# Side-chain chemistry at an antibody–adhesin interface

The target is an adhesin from a Methylococcaceae bacterium, possibly a single domain of it, and the binder is an antibody Fv.

Target sequence: MKSNLIKLTVASGLLLGYMGAVSAHDVLNQPIGATVGATDYFQVTCTTDGVATERLEVQVNDDTAGSSILSLQVKKGLVARNTTDPVGANGVFSPLVTINGGNGIYDVIVDKTTAAARQYDISFHCKSSAANGNIHTGTAISQKQNQ

Starting design: VH: EVQLQQSGPELVKPGASVKMSCKASGYTFTLLNIHWVKQKPGQGLEWIGYIVIRSGQTKYNEKFKGKATLTSDKSSSTAYMELSSLTSEDSAVYYCARFRGEHYWGQGTLVTVSA VL: DIVMTQSPATLSVTPGDRVSLSCRASQSIHDKVHWYRQKSHESPRLLIKYADILESGIPSRFSGSGSGSDFTLSINSVEPEDVGVYYCQNELNNQYTFGSGTKLEIK

This is the structural model for those sequences.
């Protein structure tokens, strides 16, 4: 039986007027504050849905024009990857990055280079192995820090 | 409920321009891109481009650069498309759509270019 | 640019038939493909997103499969209301191009 885990929302009471849209595979128009060191943190949970998760695939898209450069790091256990959107507001997601971490919790961090507020999207997909059809598995996201 | 309400049909002459609207409701307008799609009578769908509402940045299908201009007005939650230098090839239904989160389409705006 | 090729152009079926509609991308697009149905005189309606995720409110007789460059929309028991044109759409690199469509008809 195939089921789509229709995502966990961000913590209740954190919707302050410009909260982005959330779906099972996207977090859209998320804010990151102007402070130079502002850093957002999410956890993505991949779970079995008929078949086990092989990997998490993730990308970031900077929705804001300007010279600040926005990057995303993802890790599970001892493995981490970086992806960067070098041009804000051009509608192009960063290069796809993958962590073959199986089921469980992946840490996702979003950061930027300058003291400028930005908005961004995250695309994230828990996927089974090619042998098991390269299909989506159970996927959920929780925001742990919003700066 | 999310709605994309488009402006009514347009009958226009060759060489003129036309500007159509797409009013969004049921969600925060600045959160998601608005796309535009062309469909000539009895033909398939052609993606024209999108506008990032918060920033005003646009991306166009190369086929429509110079033909279509996408804009928006945040205060009225309305996206616009202007088509310039109209010819009979521009006679079509034009949809606005939202392709992130859940997908929604407007009802379409019929443009007829007639001498 | 990424070109989406659909086949067949027209498919004539009897209610209850199992059918499959093909969509091929000109390069790998991973799972960044969506399927729509457009009924006569209506706006397109999303059926399947990201190759294999059924959109909320769409009957379970619809399913999607594939990854890379070859994708399939399946209807396991066609109903008369399924008449329409089916389009696949790329999303990779924010290029939202559509296939040419497959028209599904009832005999």

The site combines strands and loops. The strands present hydrophobic Leu28 among polar and charged residues, including Asp26, Asn29, Gln119, Asp121, His125 and Lys127. The loops supply, among others, Ala89 to Phe93 and Asn134 to His136.

Binder residues carry H: for the heavy chain or L: for the light chain, and unprefixed residues belong to the target. Numbering is sequential along each chain and follows no antibody scheme. All structures here are predicted, and all effects on binding are computed from them rather than measured. Each variant makes one substitution in the running best, initially the starting design, and is compared with it.

## 1. H:p.Gln57Tyr

Tyrosine in place of this CDR-H2 glutamine gives a predicted gain and is carried forward. Glutamine rests against Ala89, while the ring also reaches Asn90, so broader coverage of the loop may help. Elsewhere, H:Arg54 gains a hydrogen bond to Asn29, H:Ser55 bonds to the Ala89 backbone, and L:Lys32 loses its bond to His125, among other shifts. The benefit therefore need not be purely local.

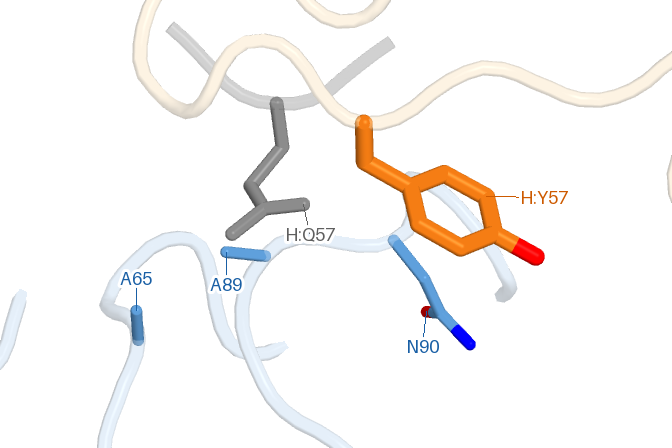
H:p.Gln57Tyr, with the old side chain in gray, the new one in orange, and target residues Ala65, Ala89 and Asn90 in blue. Dashes in these pictures mark polar contacts in a single prediction; the description keeps to bonds found in a majority of the models.

## 2. L:p.Asp52Val

Valine at this CDR-L2 position is strongly disfavored by the calculation, so aspartate stays. Aspartate lies against Ile135 and hydrogen-bonds to both the backbone and side chain of His136. The variant cannot be placed reliably on the target, leaving its contacts unknown, but valine's inability to form side-chain hydrogen bonds is a likely cause.

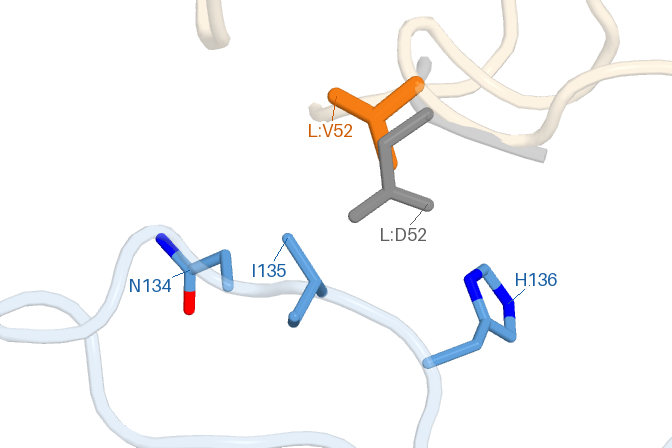
L:p.Asp52Val beside target residues Asn134, Ile135 and His136.

## 3. H:p.Arg54Lys

Exchanging arginine for lysine in CDR-H2 is about neutral by the score, and arginine is retained. Arginine hydrogen-bonds to Asn29 and Gln119. Lysine keeps the positive charge and the Gln119 bond, while H:Leu31 picks up contact with Ala21. The link to Asn29 appears either dispensable or compensated.

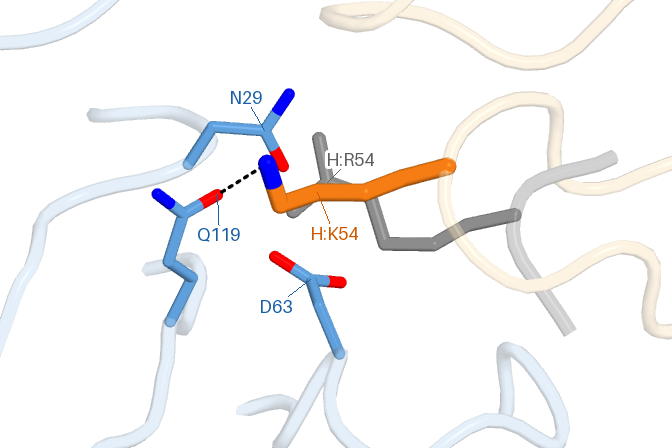
H:p.Arg54Lys with target residues Asn29, Asp63 and Gln119.

## 4. H:p.Tyr57Phe

The predicted effect of removing this CDR-H2 hydroxyl is positive, and the phenylalanine variant becomes the running best. Tyrosine touches Ala89 and Asn90, whereas phenylalanine keeps only Asn90, so the contacts do not explain the gain. Possibly the hydroxyl gives up water at the interface without finding a partner in return.

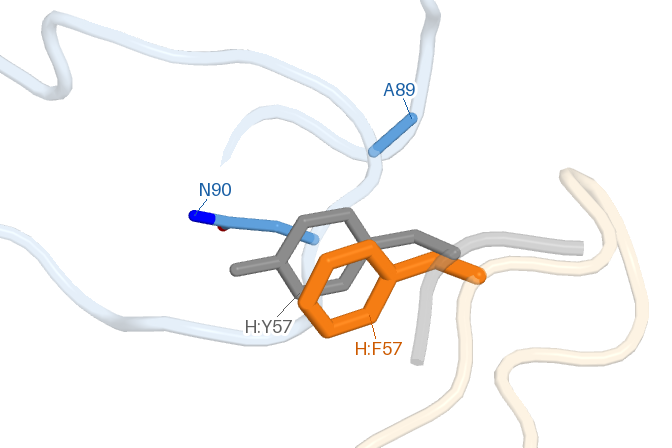
H:p.Tyr57Phe next to the target's Ala89 and Asn90.

## 5. H:p.Arg100Thr

Threonine at this CDR-H3 position brings a large predicted loss and is dropped. In the running best, arginine lies against Phe93 and forms a salt bridge with Asp26, although its partner in the starting model is Asp121. No dependable complex emerges for the variant. Short and uncharged, threonine probably cannot replace a side chain that serves both an aromatic and an acidic neighbor.

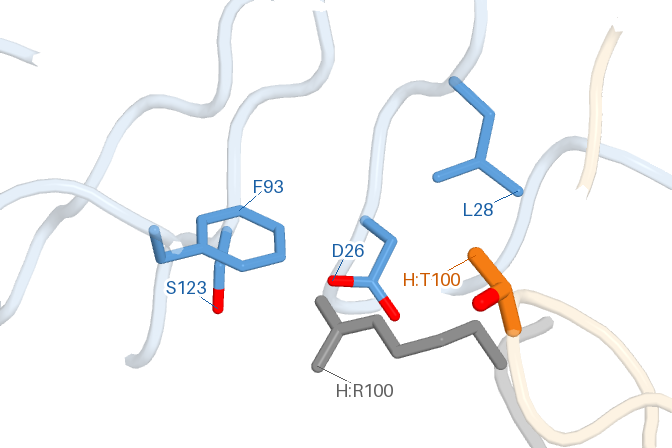
H:p.Arg100Thr among target residues Asp26, Leu28, Phe93 and Ser123.

## 6. L:p.Lys32Thr

This CDR-L1 substitution is far inferior by the score, and lysine remains. Lysine only grazes Gln59 and His125, and the variant's placement is uncertain, so the contacts leave the size of the loss unexplained. Lysine may contribute through its charge or by supporting neighboring binder loops.

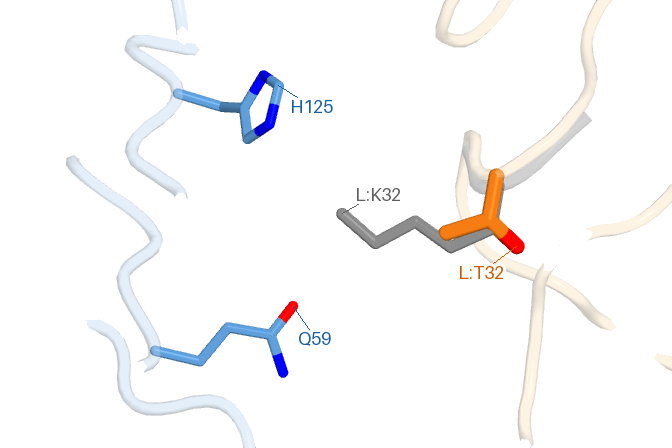
L:p.Lys32Thr near the target's Gln59 and His125.

## 7. L:p.Tyr50Phe

The calculation disfavors removing the hydroxyl from this CDR-L2 tyrosine, so the running best stands. Both rings sit against His125, and H:Arg54 gains contact with Asp63, neither of which accounts for a loss. In the starting model the tyrosine hydrogen-bonds to Asp26. That suggests a polar role for the hydroxyl, although the running best does not show this bond.

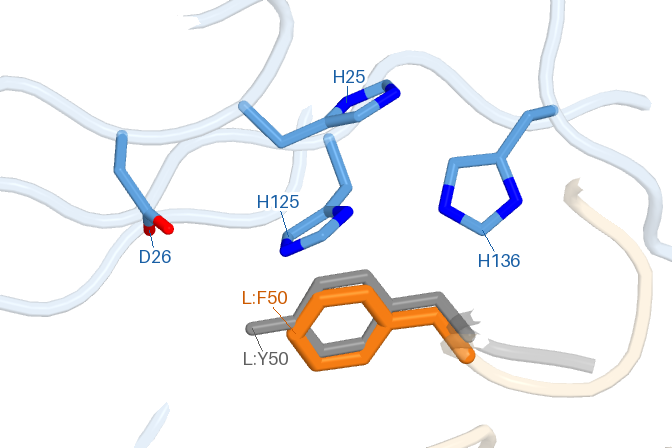
L:p.Tyr50Phe with target residues His25, Asp26, His125 and His136.

## 8. H:p.Leu31Thr

A predicted gain follows when threonine replaces this CDR-H1 leucine, and the substitution is kept. Both residues rest against Asn29, so no new contact explains the difference. A smaller, polar side chain may simply be a better neighbor for an amide than leucine's hydrocarbon is.

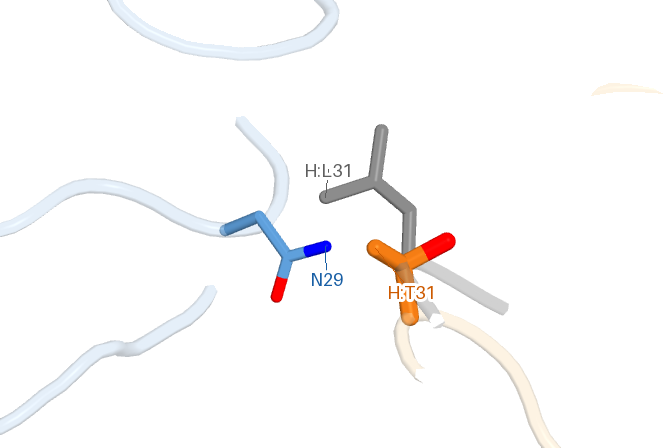
H:p.Leu31Thr beside the target's Asn29.

## 9. H:p.Ser55Val

With valine at this CDR-H2 position, the predicted effect is strongly negative, and serine stays. Serine touches Ala89 and hydrogen-bonds to its backbone, while the variant has no trustworthy bound arrangement. Valine removes the hydroxyl and adds branched bulk close to the target loop, and either change could be responsible.

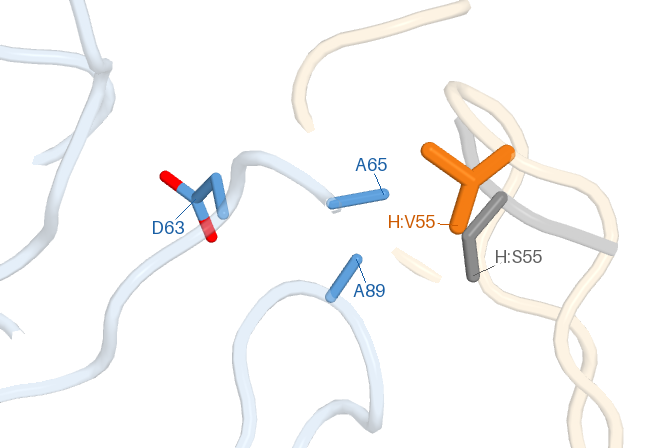
H:p.Ser55Val near target residues Asp63, Ala65 and Ala89.

## 10. L:p.Asp52His

Histidine in place of the CDR-L2 aspartate produces a large predicted loss and is set aside. Aspartate again contacts Ile135 and hydrogen-bonds to His136, but the histidine model is too uncertain to interpret. Unlike valine, histidine can form side-chain hydrogen bonds, so polarity alone seems insufficient. The compact shape or negative charge of aspartate probably matters.

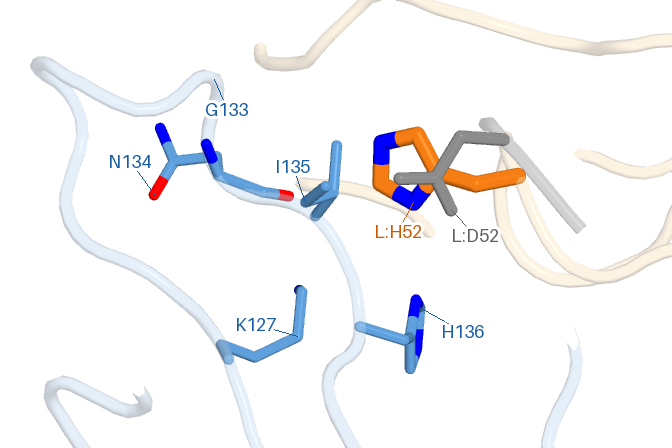
L:p.Asp52His with the target's Lys127 and Gly133 to His136.

## 11. H:p.Phe57His

Histidine is inferior to phenylalanine by the score at this CDR-H2 position, leaving the running best unchanged. Both rings meet Asn90, so the contacts do not separate them. With glutamine, tyrosine and histidine all ranking below phenylalanine, directly or indirectly, the position appears to prefer a nonpolar ring.

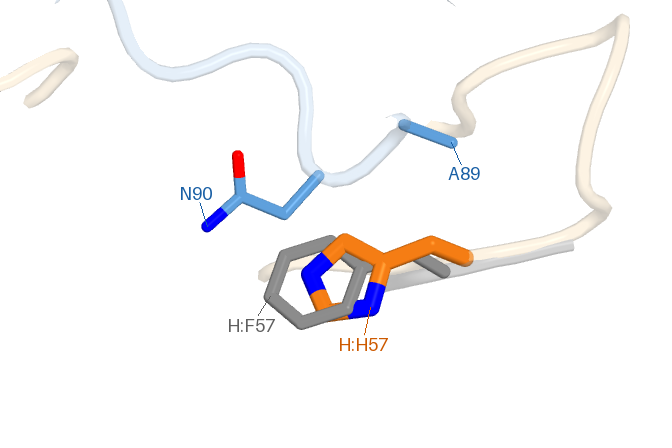
H:p.Phe57His alongside target residues Ala89 and Asn90.

## 12. L:p.Asn94Gly

Glycine at this CDR-L3 position is favored by the calculation and joins the running best. Asparagine hydrogen-bonds to the Gly91 backbone and leans on Val92, whereas glycine merely brushes Val92. Reduced contact does not itself explain a gain. Glycine may relieve crowding or permit a backbone conformation that fits the target loop better.

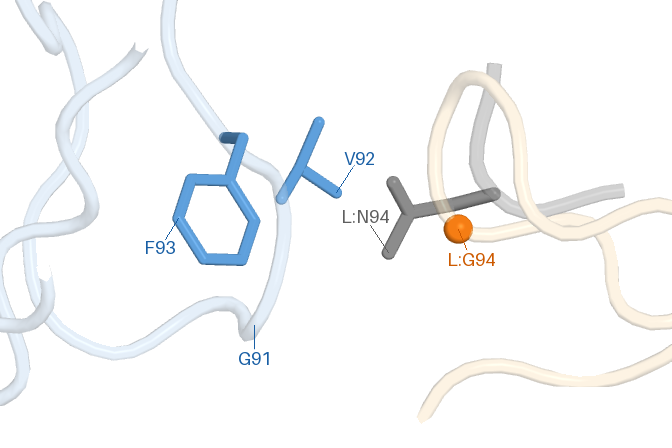
L:p.Asn94Gly beside target residues Gly91, Val92 and Phe93.

## 13. H:p.Arg100Val

The calculation heavily disfavors valine at this CDR-H3 position, so arginine is kept. Here arginine contacts Leu28 and Phe93 and forms a salt bridge with Asp121. Valine retains only Leu28. Together with the threonine result, this suggests a need for reach and positive charge, though neither variant separates those properties.

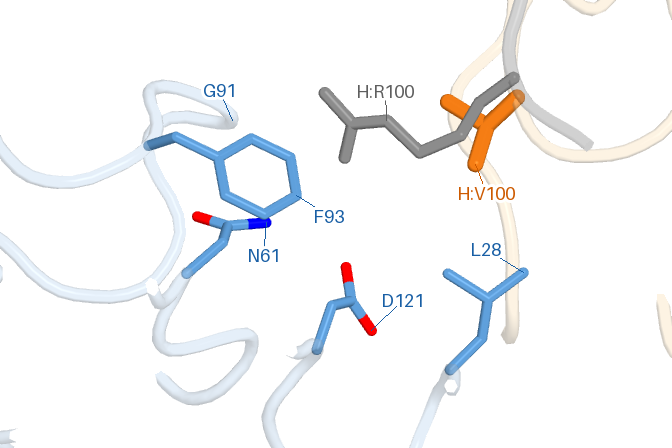
H:p.Arg100Val among target residues Leu28, Asn61, Gly91, Phe93 and Asp121.

## 14. L:p.Asp52Met

A large predicted loss accompanies methionine at this CDR-L2 position, and aspartate remains. Methionine preserves contact with Ile135 and His136 and extends to Asn134, but the hydrogen bonds to His136 vanish. As valine and histidine also fare poorly, the carboxylate's bonding geometry seems to be worth more than added surface contact.

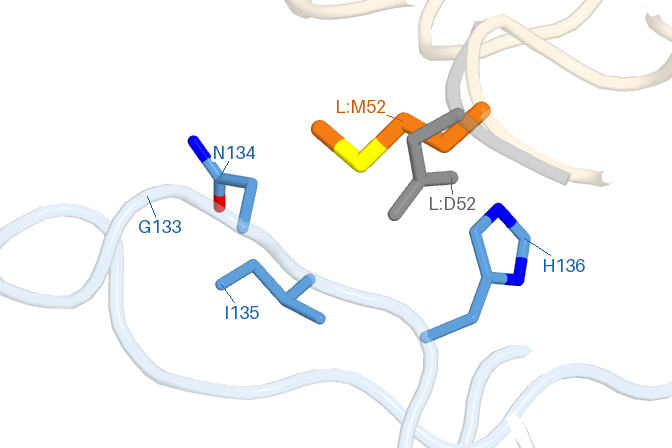
L:p.Asp52Met next to the target's Gly133 to His136.

## 15. H:p.Leu32Phe

Enlarging this CDR-H1 leucine to phenylalanine has essentially no predicted effect and is not adopted. Leucine scarcely reaches Leu28, while the ring settles against it. H:Phe57 gains contact with Ala89 and H:Arg100 a salt bridge with Asp26, but the backbone hydrogen bond from H:Thr31 to Asn29 is lost. These changes may cancel.

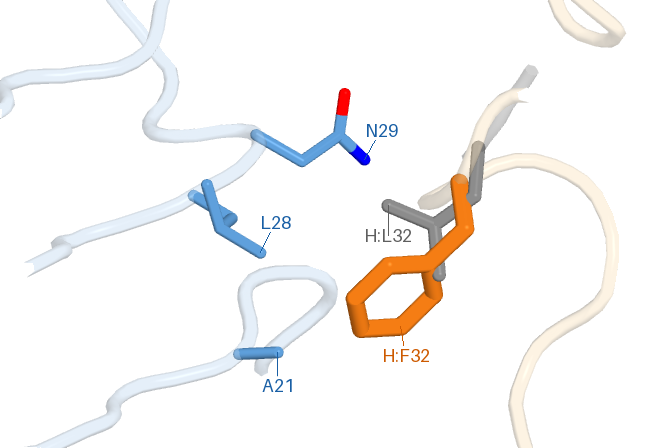
H:p.Leu32Phe with target residues Ala21, Leu28 and Asn29.

## 16. H:p.Gly101Trp

Tryptophan is roughly level with glycine by the score at this CDR-H3 position, so glycine stays. Glycine makes only glancing contact with Leu28, whereas the indole spreads over Ala21, Val22, Ser23 and Leu28. Again H:Arg100 gains the Asp26 salt bridge and H:Thr31 loses its backbone bond to Asn29. There appears to be room for bulk, perhaps at the expense of the neighboring fit.

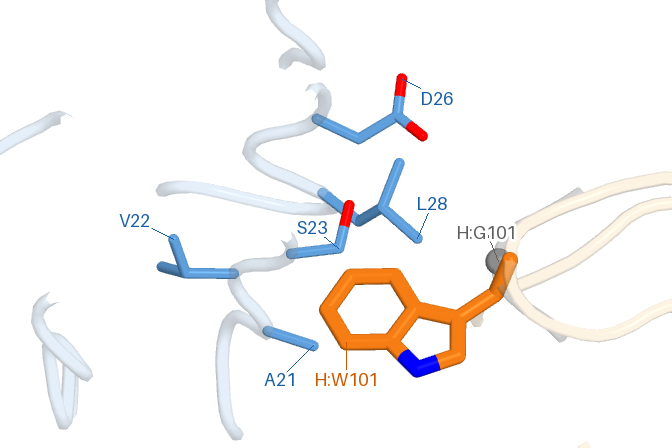
H:p.Gly101Trp near target residues Ala21, Val22, Ser23, Asp26 and Leu28.

## The overall best design

Variant 12 ranks highest and is far superior to the start by the score. It carries H:p.Leu31Thr, H:p.Gln57Phe (by way of tyrosine) and L:p.Asn94Gly, and its interface is predicted with confidence.

Final design: VH: EVQLQQSGPELVKPGASVKMSCKASGYTFTTLNIHWVKQKPGQGLEWIGYIVIRSGFTKYNEKFKGKATLTSDKSSSTAYMELSSLTSEDSAVYYCARFRGEHYWGQGTLVTVSA VL: DIVMTQSPATLSVTPGDRVSLSCRASQSIHDKVHWYRQKSHESPRLLIKYADILESGIPSRFSGSGSGSDFTLSINSVEPEDVGVYYCQNELNGQYTFGSGTKLEIK

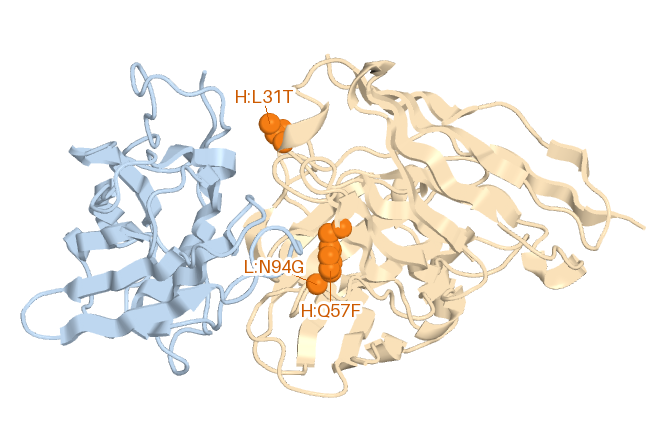
The whole final complex, with the target in pale blue, the binder in pale orange, and side chains that differ from the start as orange spheres.

## What this target wants from a binder

The predictions favor an interface anchored by specific polar side chains. L:Asp52 supplies a compact carboxylate for His136. H:Arg100 supplies a long cation that lies along Leu28 and Phe93 and pairs with Asp121 or, in some models, Asp26. H:Ser55 offers a small hydroxyl to the Ala89 backbone. The calculation also prefers lysine over threonine at L:32 and tyrosine over phenylalanine at L:50, for less evident reasons.

Around these anchors, the predictions favor a nonpolar ring at H:57 against Asn90, a small polar residue at H:31 beside Asn29, and glycine at L:94 near Val92. Either arginine or lysine serves at H:54, opposite Gln119.

The substitutions to avoid, on this evidence, are those that replace an anchor with a hydrophobic side chain or with a polar one of different reach and charge. Larger aromatics at H:32 or H:101 are tolerated, but their extra contact brings no predicted gain in binding.